A surface that puts a row of glutamates beside a hydrophobic patch poses an awkward problem: a binder has to cover the greasy part without stranding the neighboring charges away from water. The target here, an HD domain-containing protein from a Planctomycetota bacterium, offers such a site.

Target sequence: MESNQQNPQANEMANELAIELATELALNFHRGQRDADGDPYILHLMRVMLKCHSTSAKQAGLLHDILEDTSATEDDLIQAGICPNVTQSVKRLTRFAHIDYADYILALAEDPIAKEVKIADLEDNYAIGRVKYRSEHRLEDARRLERYILSHRFLSGHLQRTEYIEAMRLVGLA

The starting design is a 65-residue minibinder with two helices at the interface and an acidic tail.

Starting sequence: RSRITREEFNEFADIFRRLAEASGGSNPRATRLIAELAAIFEAAYSSSSSHFAHPSDYDDDDDRA

All structures and changes in binding described here are computational predictions rather than experimental observations. Each round mutates the template, meaning the best design so far, and only a variant that comes out ahead replaces it.

## Round 1: An added hydroxyl

The first mutation is phenylalanine 52 to tyrosine, at a tail position with no lasting target contact. It is predicted to be neutral. The tyrosine finds no partner either.

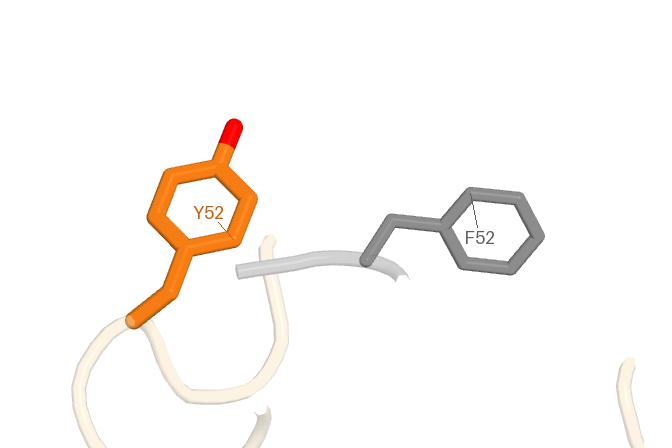
Phenylalanine 52 (gray) to tyrosine (orange), with the old binder overlaid on the new pose; target residues, blue in close-ups, are too distant to appear. Each close-up shows one of several predicted models, with close polar atoms joined by dashes; the discussion ignores those that don't recur across predictions.

## Round 2: Acid to amide

In helix 1, glutamate 8 to glutamine alters a residue lying against the target's Leu50. Predicted affinity is about the same. The binder shifts but keeps that contact, which probably needs no charge.

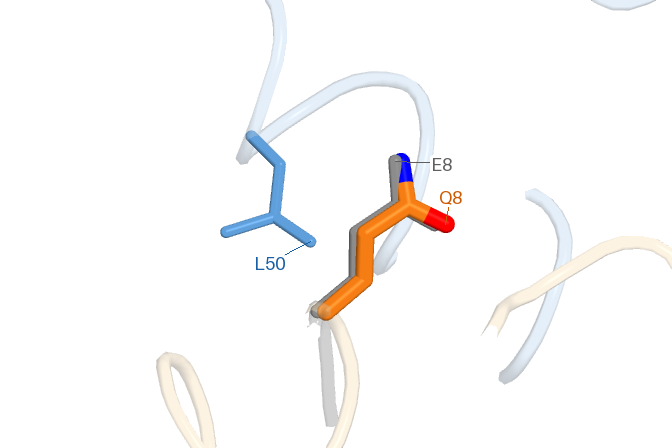
Glutamate 8 to glutamine, beside the target's Leu50.

## Round 3: A lysine in the tail

Histidine 51 to lysine changes another residue without a steady partner. The prediction is essentially unchanged. Lysine grazes the target's Asp37 and Gly38, while binder Ile40 loses touch with target Leu43.

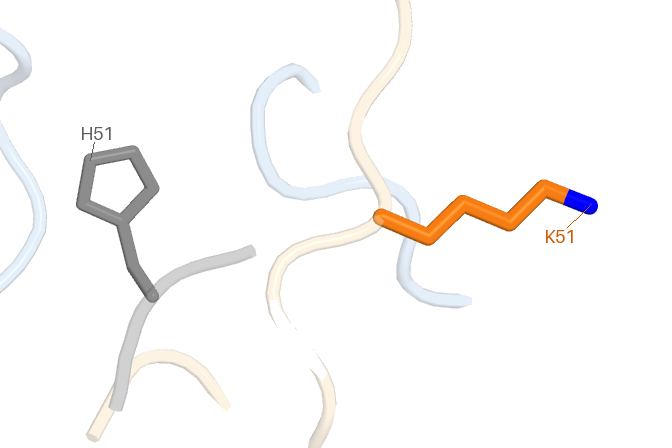
Histidine 51 to lysine in overlay, with no target residue near enough to draw.

## Round 4: Across both helices

Arginine 18 to leucine and arginine 32 to glutamine replace residues salt-bridged to the target's Glu16 and Glu24, respectively. Leucine 33 to valine shortens a side chain resting on target Glu20 and Glu24.

Predicted affinity is far lower, and the binder can no longer be placed reliably. Losing positive charge opposite the glutamates is a plausible cause, although the smaller valine may contribute.

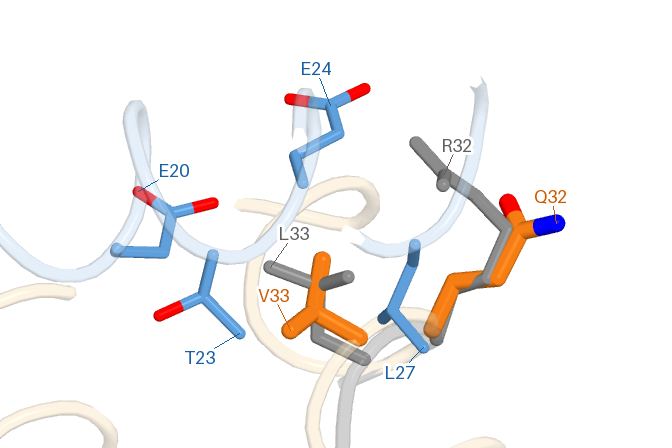
Leucine 33 to valine and arginine 32 to glutamine, with target Glu20, Thr23, Glu24 and Leu27.

## Round 5: Along helix 1

This round combines phenylalanine 16 to isoleucine, arginine 18 to lysine and alanine 22 to aspartate. On the target, the phenylalanine touches Glu20 and Thr23, the arginine pairs with Glu16, and the alanine just reaches Met13.

The set is predicted to be neutral. Isoleucine meets target Ile19 and Glu20, and lysine bridges to Glu12, but aspartate sits near the like-charged Glu16. Gains and costs may cancel.

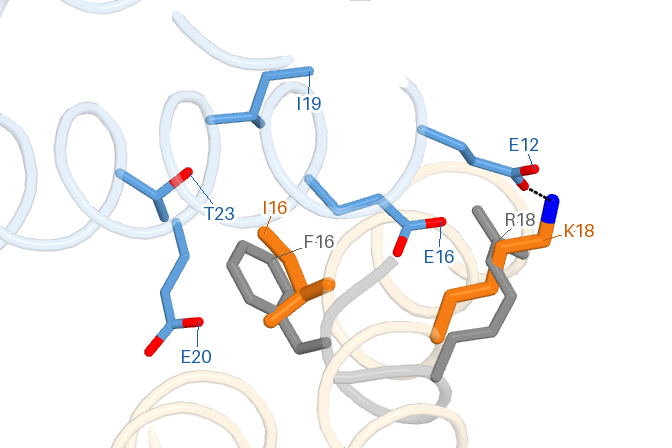
Phenylalanine 16 to isoleucine and arginine 18 to lysine, with target Glu12, Glu16, Ile19, Glu20 and Thr23.

## Round 6: The N-terminal loop and position 22

The mutations are serine 2 to leucine, isoleucine 4 to leucine and alanine 22 to arginine. The serine contacts the target's Arg130, the isoleucine covers Leu43, Met46 and Arg47, and the alanine skims Met13.

The variant comes out ahead in the prediction and becomes the template. Binder Arg22 lies against target Met13 and forms salt bridges with Glu12 and Glu16. Leu2 adds a backbone hydrogen bond to target Arg47, while Leu4 gives up target Leu43. A long, positive side chain suits those glutamates, though its share of the gain cannot be separated out.

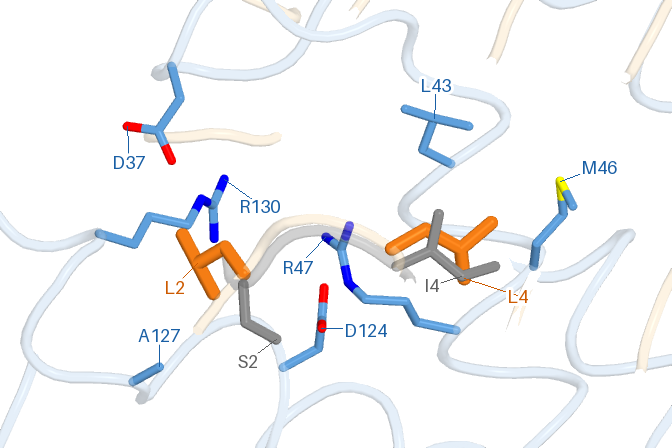
Isoleucine 4 to leucine and serine 2 to leucine, amid target residues including Leu43, Met46, Arg47 and Arg130.

## Round 7: Position 8 revisited

Glutamate 8 to glutamine returns on the new template, where the glutamate still touches target Leu50. This time it is predicted to be deleterious. The pose moves but the contact survives, leaving the loss unexplained. A mutation's effect can depend on its background.

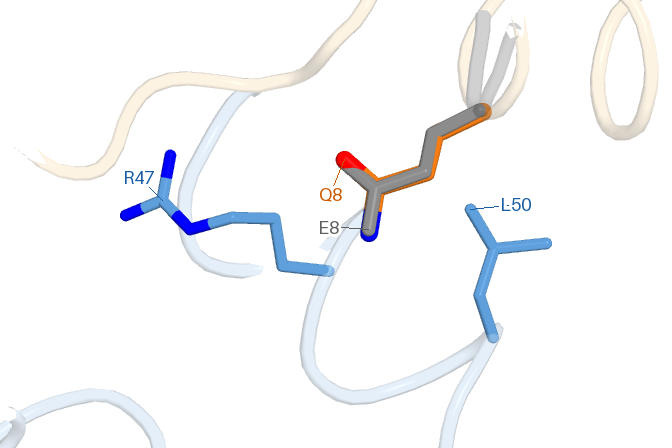
Glutamate 8 to glutamine, with target Arg47 and Leu50.

## Round 8: Helix 1 and the tail

Arginine 22 to proline replaces the partner of target Glu12, Met13 and Glu16. With it come aspartate 57 to glutamate and aspartate 61 to valine, both at unengaged tail positions.

Together they are predicted to destabilize the complex. Proline makes no persistent contact, the glutamate reaches target Ala36, and valine only brushes the surface. The lost salt bridges are the likeliest reason.

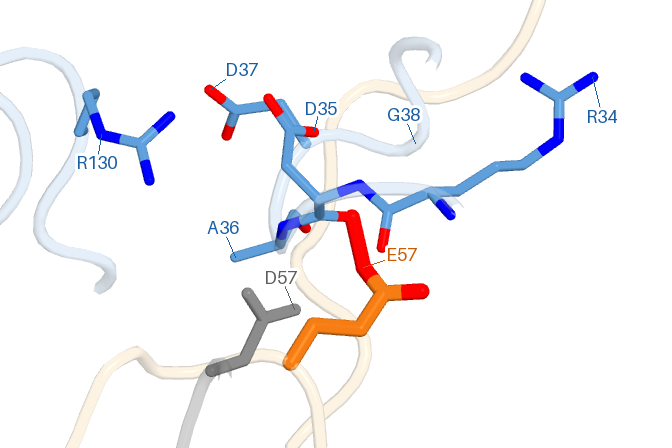
Aspartate 57 to glutamate, near target Arg34 through Gly38 and Arg130.

## Round 9: A ring and two arginines

Phenylalanine 12 to tyrosine modifies a ring nestled among the target's Thr23, Met46, Met49, Leu50 and Leu62. Arginine 29 to lysine changes a salt-bridge partner of target Glu20 and Glu24, and arginine 64 to asparagine affects a free tail residue.

This variant falls behind in the prediction. Tyrosine hydrogen-bonds to target Thr23 but loses Leu50, and lysine bridges only to Glu24. A hydroxyl in greasy surroundings, the missing bridge, or both could be responsible.

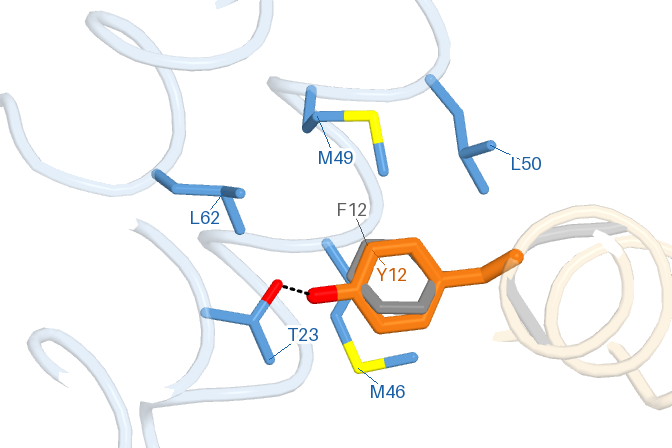
Phenylalanine 12 to tyrosine, among target Thr23, Met46, Met49, Leu50 and Leu62.

## Round 10: Helix 1 and the connecting loop

Isoleucine 15 to proline, phenylalanine 16 to leucine and serine 26 to arginine arrive together. The isoleucine touches target Glu16 and Ile19, the phenylalanine Glu20 and Thr23, and the serine nothing consistently.

Predicted affinity is higher, and all three enter the template. Proline keeps only target Glu16, leucine only Glu20, and arginine has no steady partner. The binder shifts, however, bringing its Leu37 against target Met46. Smaller side chains may let the helices settle differently, although no mutation is tested alone.

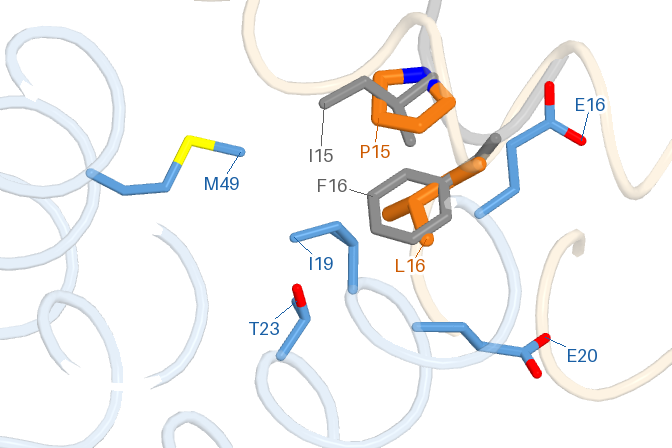
Isoleucine 15 to proline and phenylalanine 16 to leucine, with target Glu16, Ile19, Glu20, Thr23 and Met49.

## Round 11: A charge reversal

Arginine 29 to aspartate acts alone on the residue bridging target Glu20 and Glu24. It is predicted to be strongly deleterious, and no dependable binding arrangement emerges. An acid facing these glutamates presumably turns attraction into repulsion.

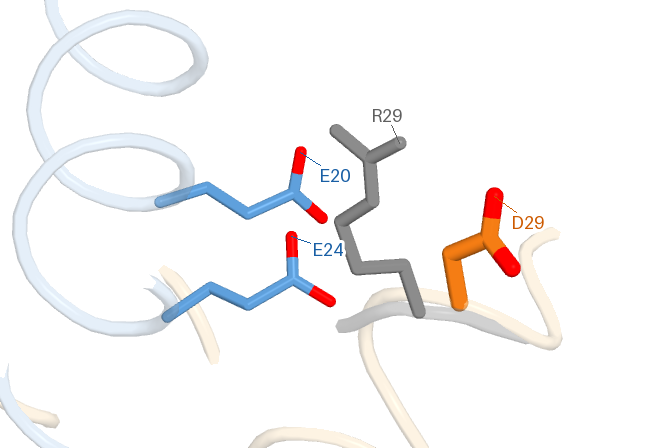
Arginine 29 to aspartate, overlaid on the earlier pose beside target Glu20 and Glu24.

## Round 12: Three hydrophobic replacements

Leucine 19 to isoleucine reshapes a contact with target Glu16, Leu17 and Glu20. Arginine 29 to phenylalanine replaces the partner of Glu20 and Glu24, and aspartate 59 to leucine removes an acid near target Glu140.

The design comes out far behind in the prediction. Isoleucine keeps the same neighbors, but phenylalanine hardly reaches Glu24. Binder Asn27 and Ala30 lose their hydrogen bonds to target Glu20, and Arg22 its bridge to target Glu12. This suggests that Arg29 supports a wider polar network.

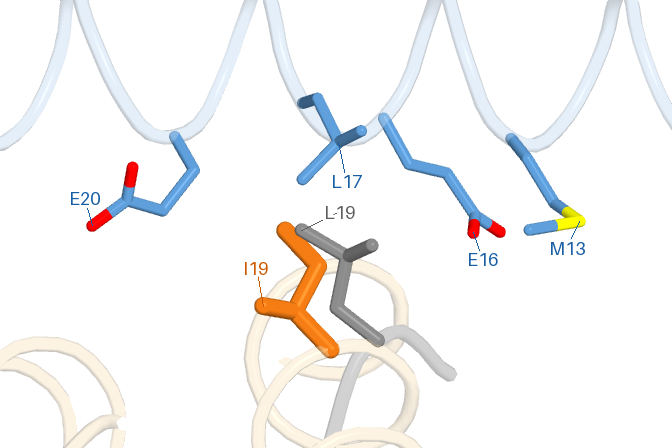
Leucine 19 to isoleucine, with target Met13, Glu16, Leu17 and Glu20.

## Round 13: Positions 2, 15 and 22

Next come leucine 2 to glutamine, proline 15 to valine and arginine 22 to valine. On the target, the leucine contacts Gly129 and Arg130, the proline touches Glu16, and the arginine bridges Glu12 and Glu16.

Predicted affinity is much lower. The binder adopts a different pose, with Val15 on target Met46 and Met49, Val22 on target Glu16 and Leu17, and Gln2 scarcely engaged. Losing the arginine may remove a restraint that aligns helix 1.

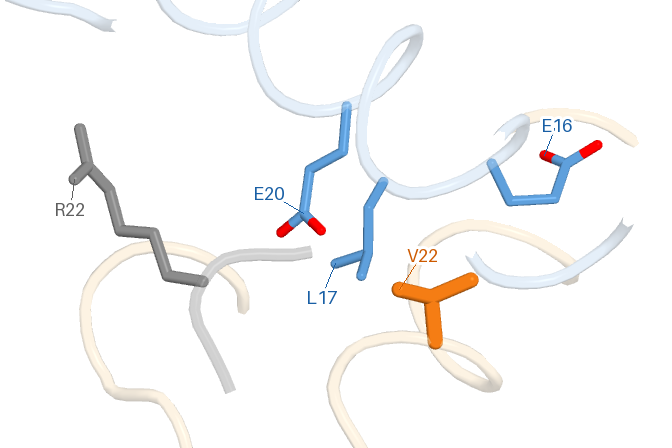
Arginine 22 to valine in overlay, with target Glu16, Leu17 and Glu20.

## Round 14: A longer acid

Aspartate 61 to glutamate extends a tail residue in glancing contact with target Arg95. The variant comes out level in the prediction. That contact disappears, so it probably contributes little.

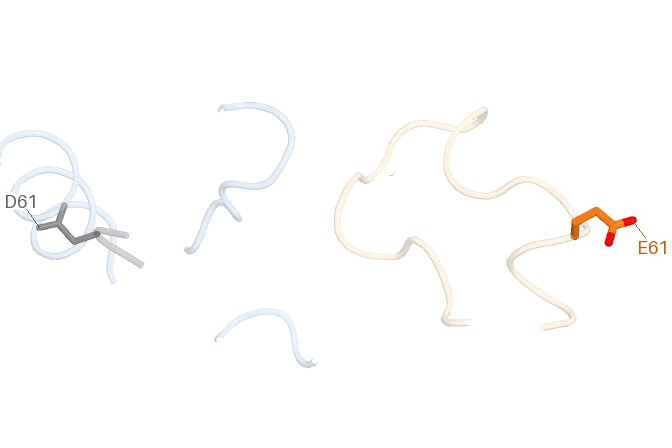
Aspartate 61 to glutamate in overlay, with no target residue within drawing range.

## Round 15: A small change in helix 2

Alanine 38 to serine adds a hydroxyl where there is no stable target contact. It is predicted to stabilize the complex and joins the template.

Serine has no partner either, but the pose adjusts. Binder Leu2 now meets target Asp39 and Leu43, Arg3 loses its bridge to target Asp39 and approaches the like-charged Arg47, and Glu8 leaves target Leu50. These mixed changes do not explain the gain.

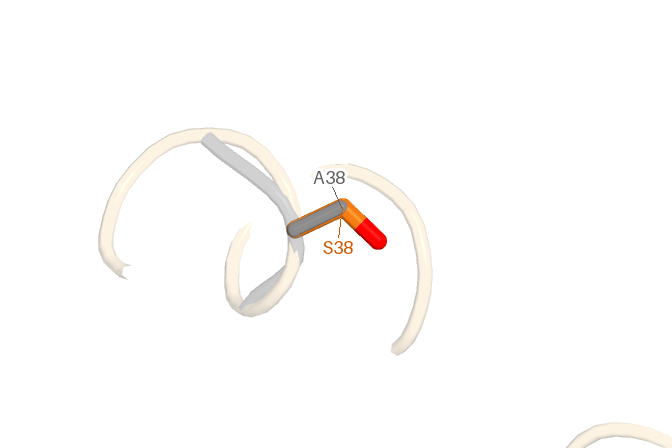
Alanine 38 to serine, with no target residue close enough to show.

## Round 16: An imidazole in helix 1

Leucine 16 to histidine changes a residue resting against target Glu20. The mutation is predicted to destabilize the complex severely. Histidine touches both Glu20 and Thr23, while binder Leu2 loses its new contacts. Since phenylalanine and isoleucine are accommodated here in earlier designs, polarity seems a likelier problem than size.

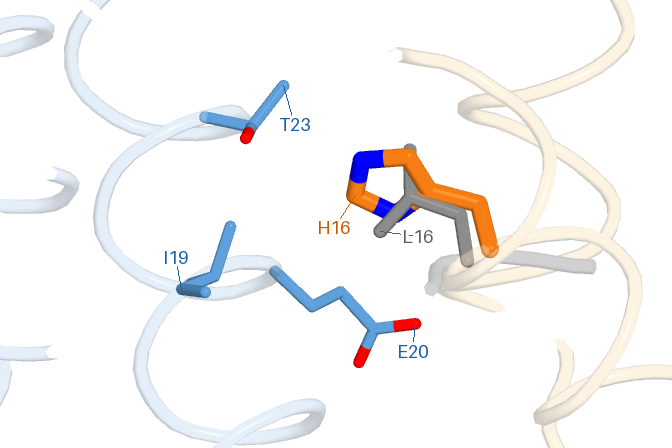
Leucine 16 to histidine, with target Ile19, Glu20 and Thr23.

## Round 17: An amide in the tail

Aspartate 59 to asparagine neutralizes a residue that has no regular partner in this template. Predicted affinity barely moves, and asparagine is equally unengaged.

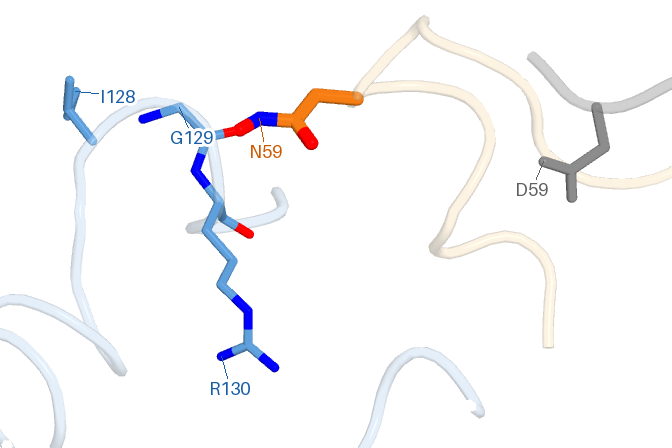
Aspartate 59 to asparagine in overlay, with target Ile128, Gly129 and Arg130.

## What this target wants

The best design is the template from round 15, with far higher predicted affinity than the start and a confidently modelled interface. It carries Leu2, Leu4, Pro15, Leu16, Arg22, Arg26 and Ser38.

Final sequence: RLRLTREEFNEFADPLRRLAERSGGRNPRATRLIAELSAIFEAAYSSSSSHFAHPSDYDDDDDRA

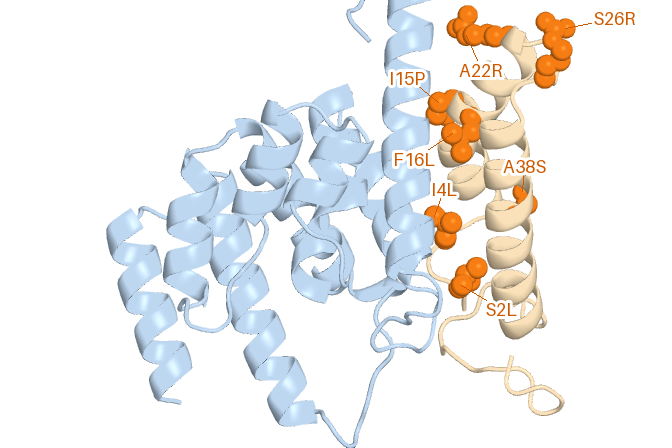
The final complex, with the target pale blue, the binder pale orange and mutated side chains as orange spheres.

The predictions favor positive side chains along the target's acidic helix: binder Arg18 and Arg22 opposite Glu12 and Glu16, and Arg29 opposite Glu24. Nearby, binder Asn27 and the Ala30 backbone hydrogen-bond to target Glu20, while leucines 16, 19 and 33 supply nonpolar packing against the same helix. Toward the edges, binder Glu36 pairs with target Arg31, and Arg3 with target Asp124.

On the hydrophobic patch, they favor binder Phe12 against Met46, Met49 and Leu50, with the binder's Leu4, Phe9 and Leu37 also gathered around Met46.

They argue most clearly against an acid at binder position 29 and histidine at 16. Combined mutations also caution against uncharged replacements for arginines 18, 22 and 29, and more tentatively against tyrosine at 12. Changes confined to the tail make little predicted difference.